Mutating a minibinder against mannose-1-phosphate guanylyltransferase 1

The target is mannose-1-phosphate guanylyltransferase 1: MELPYRVEKPWGYELVWARTDRYVGKIIHIEPGHLLSLQYHNQKDETIFVLRGEIIFRIKEGEKLVERRMREGESCHIPPLTVHQMEAVSSADLLEASTPELDDVVRLEDRYGRV

The starting minibinder is: NEEDGKLMLTLFKYYKRFEKSGDVESFAKTVERAIGIVEDKELKELLRKFLELLKKGDIKALKEQLKEIQNNPIVKKEKLKQ

Structure prediction before any mutation:
Amino acid sequence: MELPYRVEKPWGYELVWARTDRYVGKIIHIEPGHLLSLQYHNQKDETIFVLRGEIIFRIKEGEKLVERRMREGESCHIPPLTVHQMEAVSSADLLEASTPELDDVVRLEDRYGRV
Amino acid sequence: NEEDGKLMLTLFKYYKRFEKSGDVESFAKTVERAIGIVEDKELKELLRKFLELLKKGDIKALKEQLKEIQNNPIVKKEKLKQ
């Protein structure tokens, strides 16, 4: 597949600008007030970085889903098997660096019915 | 369920990395995350015992507990698909 390529989502889009058998780089664009699914990955190991805007980041720590606001310049490591969710407070652009498992998602809750 | 089975096969992958690295802290965190996701009650309890043994450093008991987890019907069913 030629790079870069765009994947449309109900909340915005993903732009995959790097993809090898070892890593993936993409931009995640989230429209204001939209909410990504509550999900985890079995193998995908990723780090996100807020390039523009502000999000609410939810991450499960033990049995509790903890919220944190993330603004421009902040990053968060999301290891495999980490339940997480992101919500755009404003129009948000995130960078994602990850291992190459692009279809490795288990959605627990999804506002857009994709579960 | 099938997702529990897939998660357990992934956890075995991380166990193998732990055997080589000796990194108890990192692997214990991974096991804790798995416990928080697994739906099957029996598997969840088997994992809690596994985590306890891991933190104690009782490697012989840990290996025996791993065999018990591998013999769980959900795990065996998922292994057959592989």

All structures and effects on binding described here are a model's predictions, plausible perhaps, but never measured.

What happens when the binder takes two mutations, R to Y at position 33 and G to I at position 36?

Result: Predicted binding is much weaker, so the starting sequence remains the working design. Both positions lie in the binder's second helix, where R33 rests against target P79, L81 and T82 and hydrogen bonds to the P80 backbone, while the backbone of G36 bonds to target K60. The variant cannot be placed reliably on the target, and either mutation could be responsible.

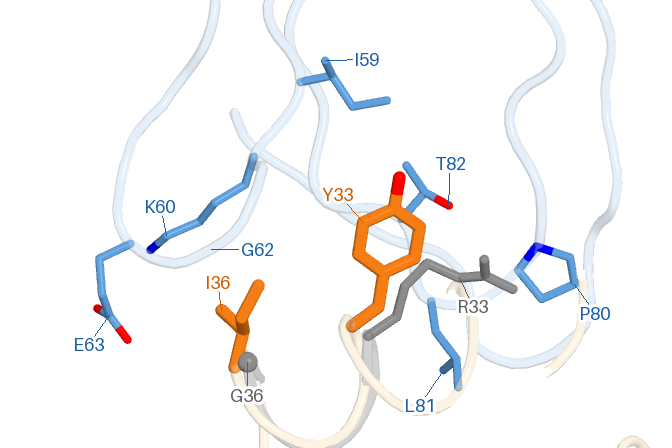
R to Y at position 33 and G to I at position 36 near target K60, P80, L81 and T82, with old side chains gray, new ones orange and target residues blue. Each close-up shows one of several predicted models, with close polar atoms joined by dashes; the text goes by what most predictions agree on, which may be fewer bonds.

How does I to W at position 37 fare?

Result: This variant ranks far worse and is dropped. Binder I37, in the second helix, sits against a hydrophobic patch formed by target Y40, L81 and V83. With tryptophan no dependable binding position emerges, perhaps because its double ring is too large for the space.

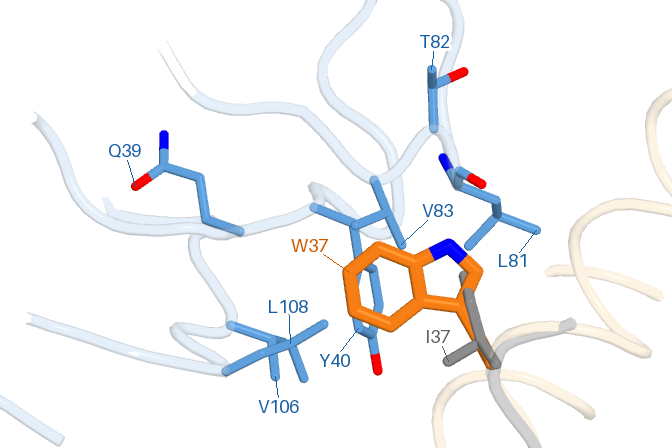
I to W at position 37, overlaid on the earlier pose, with target Y40, L81 and V83.

What about I to Y at position 37?

Result: Computed binding again goes down sharply, and binder I37 stays. Its fit against target Y40, L81 and V83 gives way to an uncertain placement. The two aromatic replacements together suggest that this patch prefers a compact aliphatic side chain.

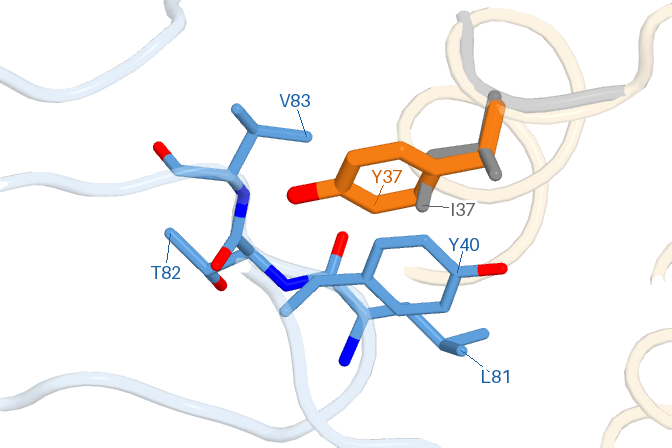
I to Y at position 37, overlaid on the earlier pose, with target Y40, L81, T82 and V83.

What does Y to H at position 14 do?

Result: Predicted affinity increases, and the variant becomes the working design. In the binder's first helix, Y14 leans on target P80. Histidine keeps that contact, hydrogen bonds to the backbone of target N42, and both touches and bonds to Q43. Its smaller ring, whose nitrogens can donate or accept hydrogen bonds, seems to suit this polar loop. Elsewhere, binder R17 gains a hydrogen bond to target Q43, while binder E3 loses contact with target V106.

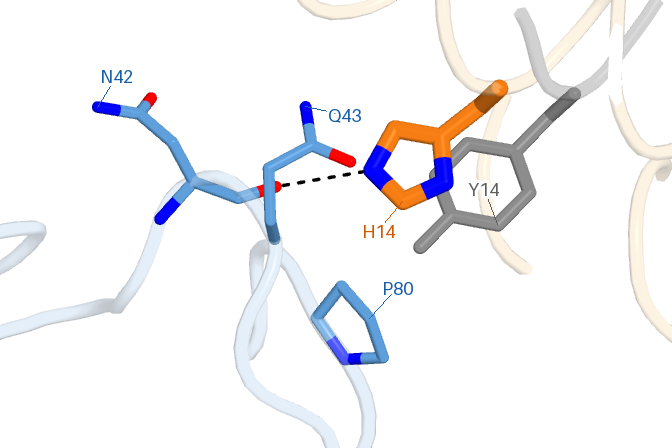
Y to H at position 14, beside target N42, Q43 and P80.

What follows from T to L at position 10 together with R to F at position 33?

Result: The pair is predicted to bind far worse and is set aside. Beforehand, binder T10 in the first helix touches target N42, and binder R33 lies along the target loop from P79 to T82. Both replacements remove side chains able to hydrogen bond, but the modelled complex is too uncertain to show which matters.

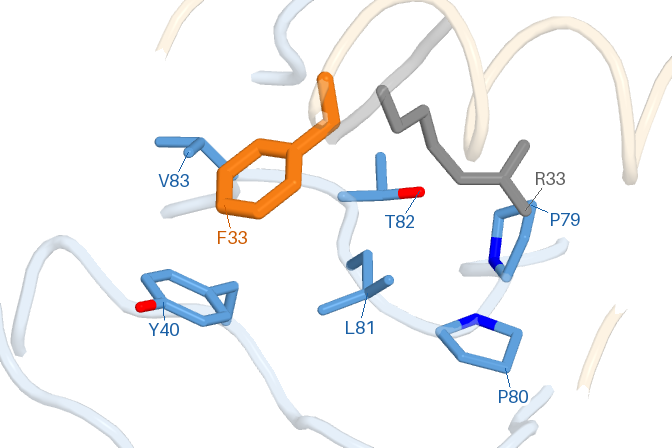
R to F at position 33, with target P79, P80, L81 and T82.

How does the binder respond to K to P at position 13?

Result: Predicted binding is about the same, and the working design keeps K13. Either residue in this first-helix position lies against target Q43. Binder L7 gains contact with target Y40, and the backbone of binder T10 bonds to target Q43. Proline tends to strain a helix, which may offset these additions.

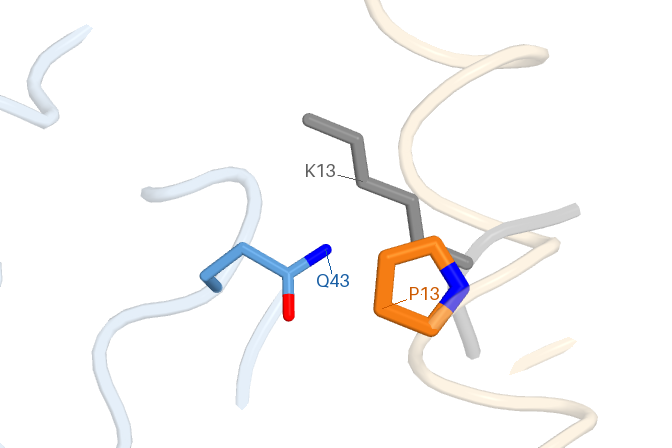
K to P at position 13, next to target Q43.

What comes of L to I at position 11 with G to K at position 36?

Result: Predicted affinity decreases, and neither mutation is kept. Binder L11, in the first helix, has no lasting contact with the target, whereas the G36 backbone bonds to target K60. The variant has no trustworthy placement. A long, positive side chain may be unwelcome near that target lysine, although the mutation at position 11 could also disturb the binder's own packing.

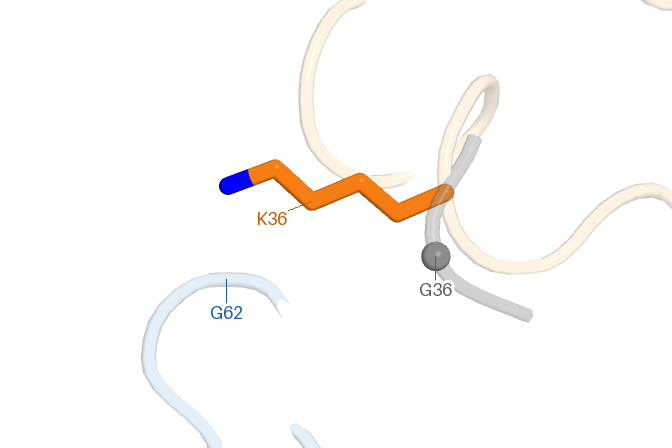
G to K at position 36, near target G62.

What is the effect of R to H at position 17?

Result: The variant ranks worse, so R17 stays. From the binder's first helix, arginine reaches target Q43 with a hydrogen bond, while histidine makes no consistent contact, probably because it is shorter. Binder H14 also stops resting against target Q43, which may contribute to the decline.

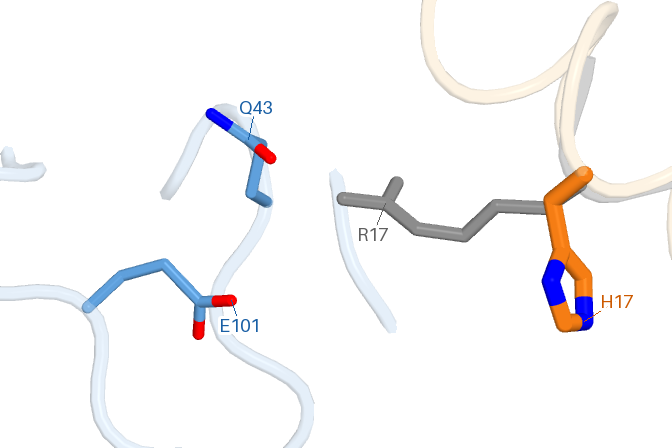
R to H at position 17, with target Q43 and E101.

How does R to L at position 33 compare?

Result: Computed binding goes down, and the mutation is discarded. Binder R33 offers the target loop from P79 to T82 both a long chain to lie against and a hydrogen bond to the P80 backbone. Leucine can supply only nonpolar contact, which may be why the variant finds no convincing position.

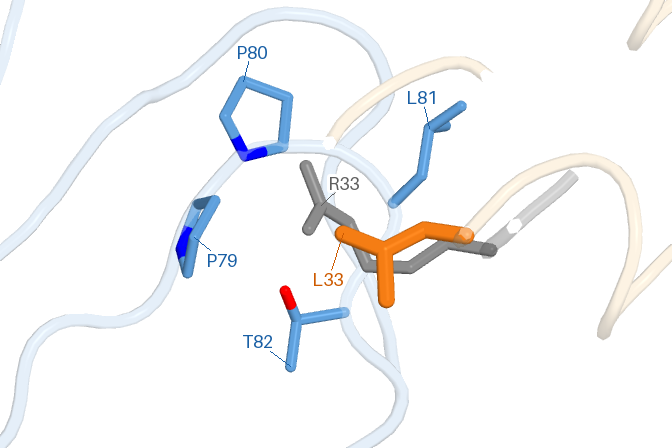
R to L at position 33, beside target P79, P80, L81 and T82.

What happens with E to R at position 3?

Result: Predicted binding is much stronger, and R3 joins H14 in the working design. Binder E3, early in the first helix, has no stable contact at this stage, and arginine only grazes target Y40 and L108. Such light contact does not explain so large a gain. Reversing the charge might improve longer-range attraction to the target, but that is conjecture.

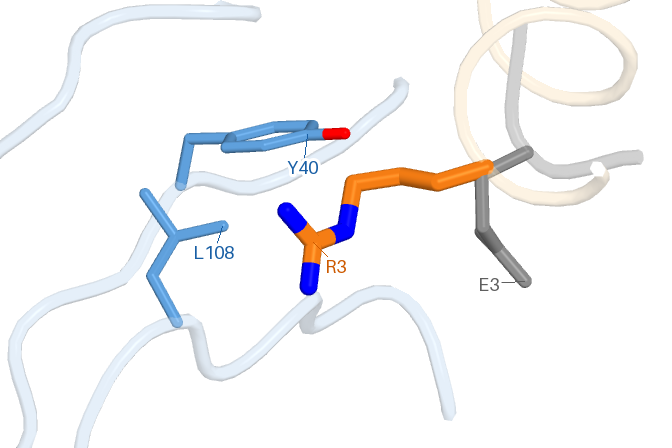
E to R at position 3, with target Y40 and L108.

What does K to P at position 41 do?

Result: The ranking is essentially unchanged, and K41 is retained. This position is in the binder's third helix, and neither lysine nor proline keeps any contact with the target, which fits the lack of an effect.

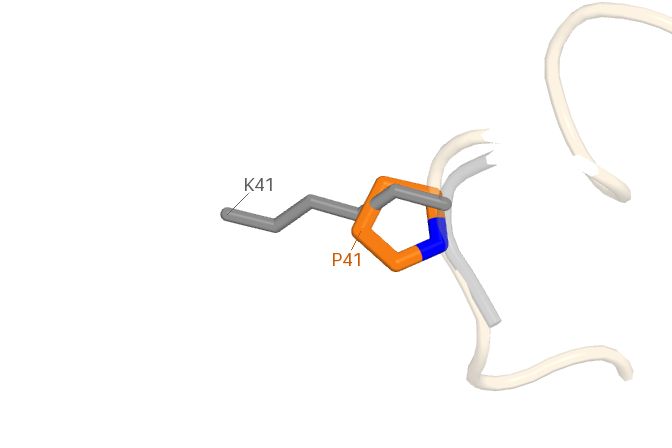
K to P at position 41, with no target residue near enough to draw.

How does T to L at position 10 fare on its own?

Result: Predicted affinity decreases steeply, and the working design is unchanged. Binder T10 touches target N42 and hydrogen bonds to it, whereas the leucine variant cannot be positioned with confidence. The larger side chain may crowd that loop. This mutation could also account for the earlier decline when it was paired with F33, though that does not show F33 to be harmless.

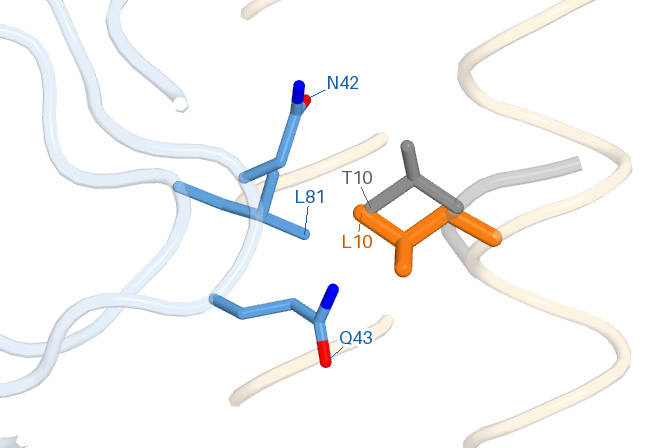
T to L at position 10, among target N42, Q43 and L81.

What about R to I at position 33?

Result: The variant is predicted to bind far worse and is not kept. In the working design, binder R33 contacts target P79, L81 and T82, with hydrogen bonds to T82 and the P80 backbone. With isoleucine the binder sits differently, and position 33 meets target Y40 instead. Arginine's grip on the loop appears to help set the orientation of the whole binder.

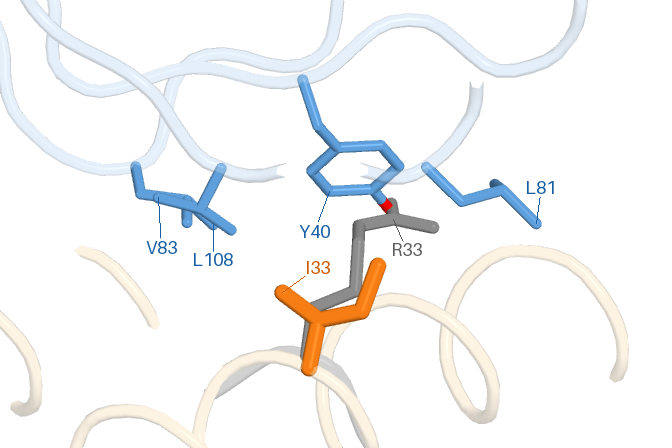
R to I at position 33, with the old binder overlaid on the new pose, near target Y40, L81, V83 and L108.

And what does R to V at position 33 give?

Result: Computed binding goes down a long way, so binder R33 stays. Valine's short side chain cannot reproduce the hydrogen bonds to target P80 and T82, and no reliable complex emerges. Along with leucine and isoleucine, it suggests that hydrophobic contact alone is not enough here.

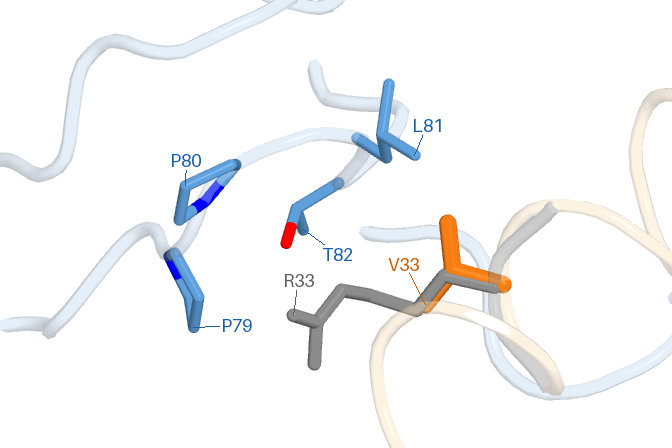
R to V at position 33, overlaid on the earlier pose, with target P79, P80, L81 and T82.

What follows from T to A at position 10 combined with R to K at position 17?

Result: The variant ranks better, and both mutations enter the working design. Binder A10 gives up threonine's hydrogen bond to target N42 but still touches that residue, and its backbone bonds to target Q43. Binder K17 preserves the bond that arginine made to Q43, and binder R3 gains contact with target V106. A small residue at position 10 may let the helix settle closer, consistent with the leucine result, but neither mutation can be credited separately.

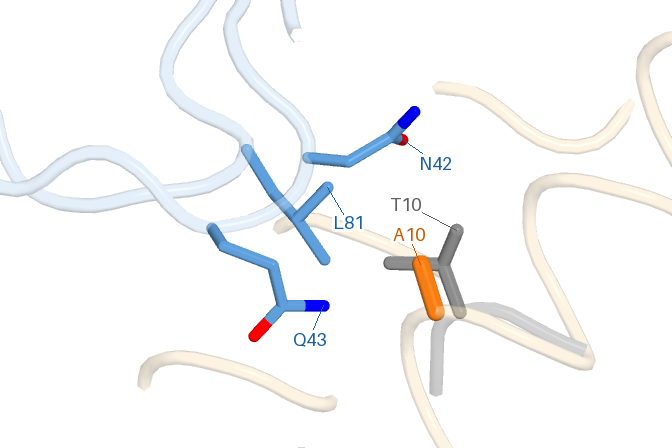
T to A at position 10, with target N42, Q43 and L81.

How does the binder respond to K to E at position 13 plus L to V at position 54?

Result: Predicted affinity holds roughly steady, and neither mutation is adopted. Binder K13 lies against target Q43, which glutamate only brushes, while position 54 in the third helix has no regular target contact before or after. Binder K17 also loses its hydrogen bond to Q43, so that bond alone seems dispensable.

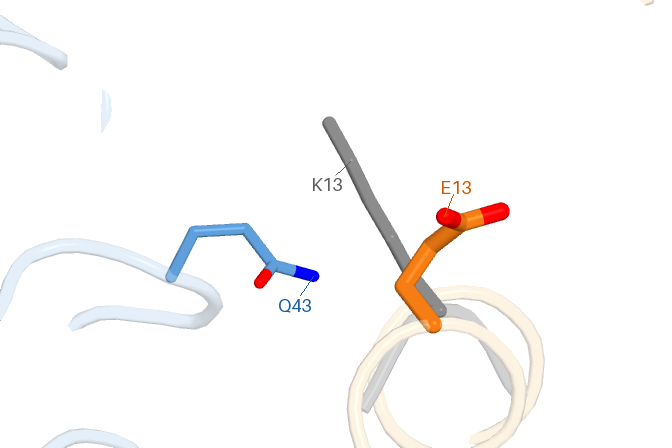
K to E at position 13, beside target Q43.

What is the effect of T to F at position 30?

Result: Predicted binding is weaker, and T30 is kept. In the binder's second helix, threonine just reaches target L81, while phenylalanine presses against both P80 and L81. However, the binder's A10 backbone loses its bond to target Q43, and binder H14 loses both its bond to the target N42 backbone and its packing against Q43. The ring seems to gain contact with one loop at the expense of the other.

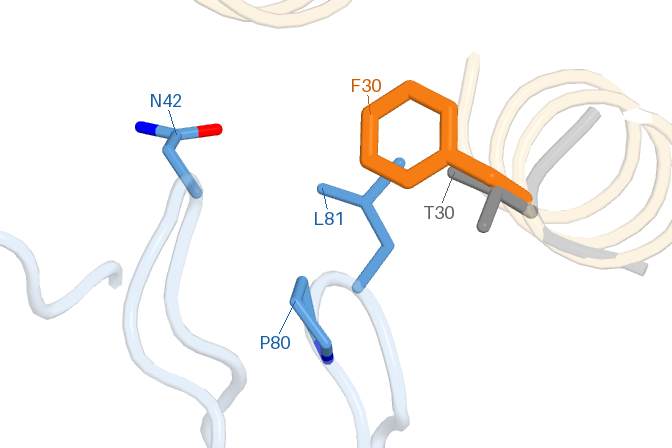
T to F at position 30, with target N42, P80 and L81.

The best design overall carries E to R at position 3, T to A at position 10, Y to H at position 14 and R to K at position 17. It is predicted to bind far better than the start, and its interface is modelled with confidence.

Its sequence is: NERDGKLMLALFKHYKKFEKSGDVESFAKTVERAIGIVEDKELKELLRKFLELLKKGDIKALKEQLKEIQNNPIVKKEKLKQ

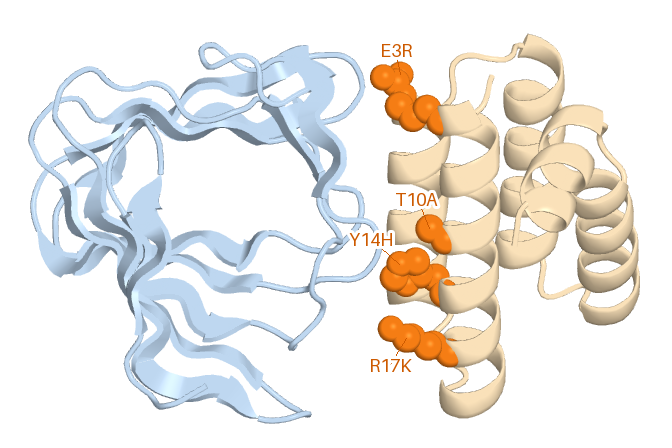
The whole final complex, with the target pale blue, the binder pale orange and the side chains that differ from the start as orange spheres.

What does this target want from a binder? In the binder's second helix, the predictions favor arginine at position 33, lying along target P79 to T82 and hydrogen bonding to that loop, and a compact hydrophobic isoleucine at position 37 against target Y40, L81 and V83. Glycine at position 36, whose backbone bonds to target K60, is the safer choice, although its replacements appear only alongside other mutations.

In the first helix, they favor histidine at position 14 to link target N42, Q43 and P80, and a small residue at position 10 together with a long hydrogen bond donor at position 17. Binder L7 adds hydrophobic contact with target L81. Arginine at position 3, which ends up against target V106 and L108, gives the largest predicted gain, for reasons the contacts leave unclear. Binder positions 13 and 41 appear tolerant.

The predictions argue against aromatic rings at binder position 37, purely hydrophobic replacements at position 33, leucine at position 10 and histidine at position 17. They also disfavor a bulky ring at position 30, where extra packing comes with lost contacts to target N42 and Q43.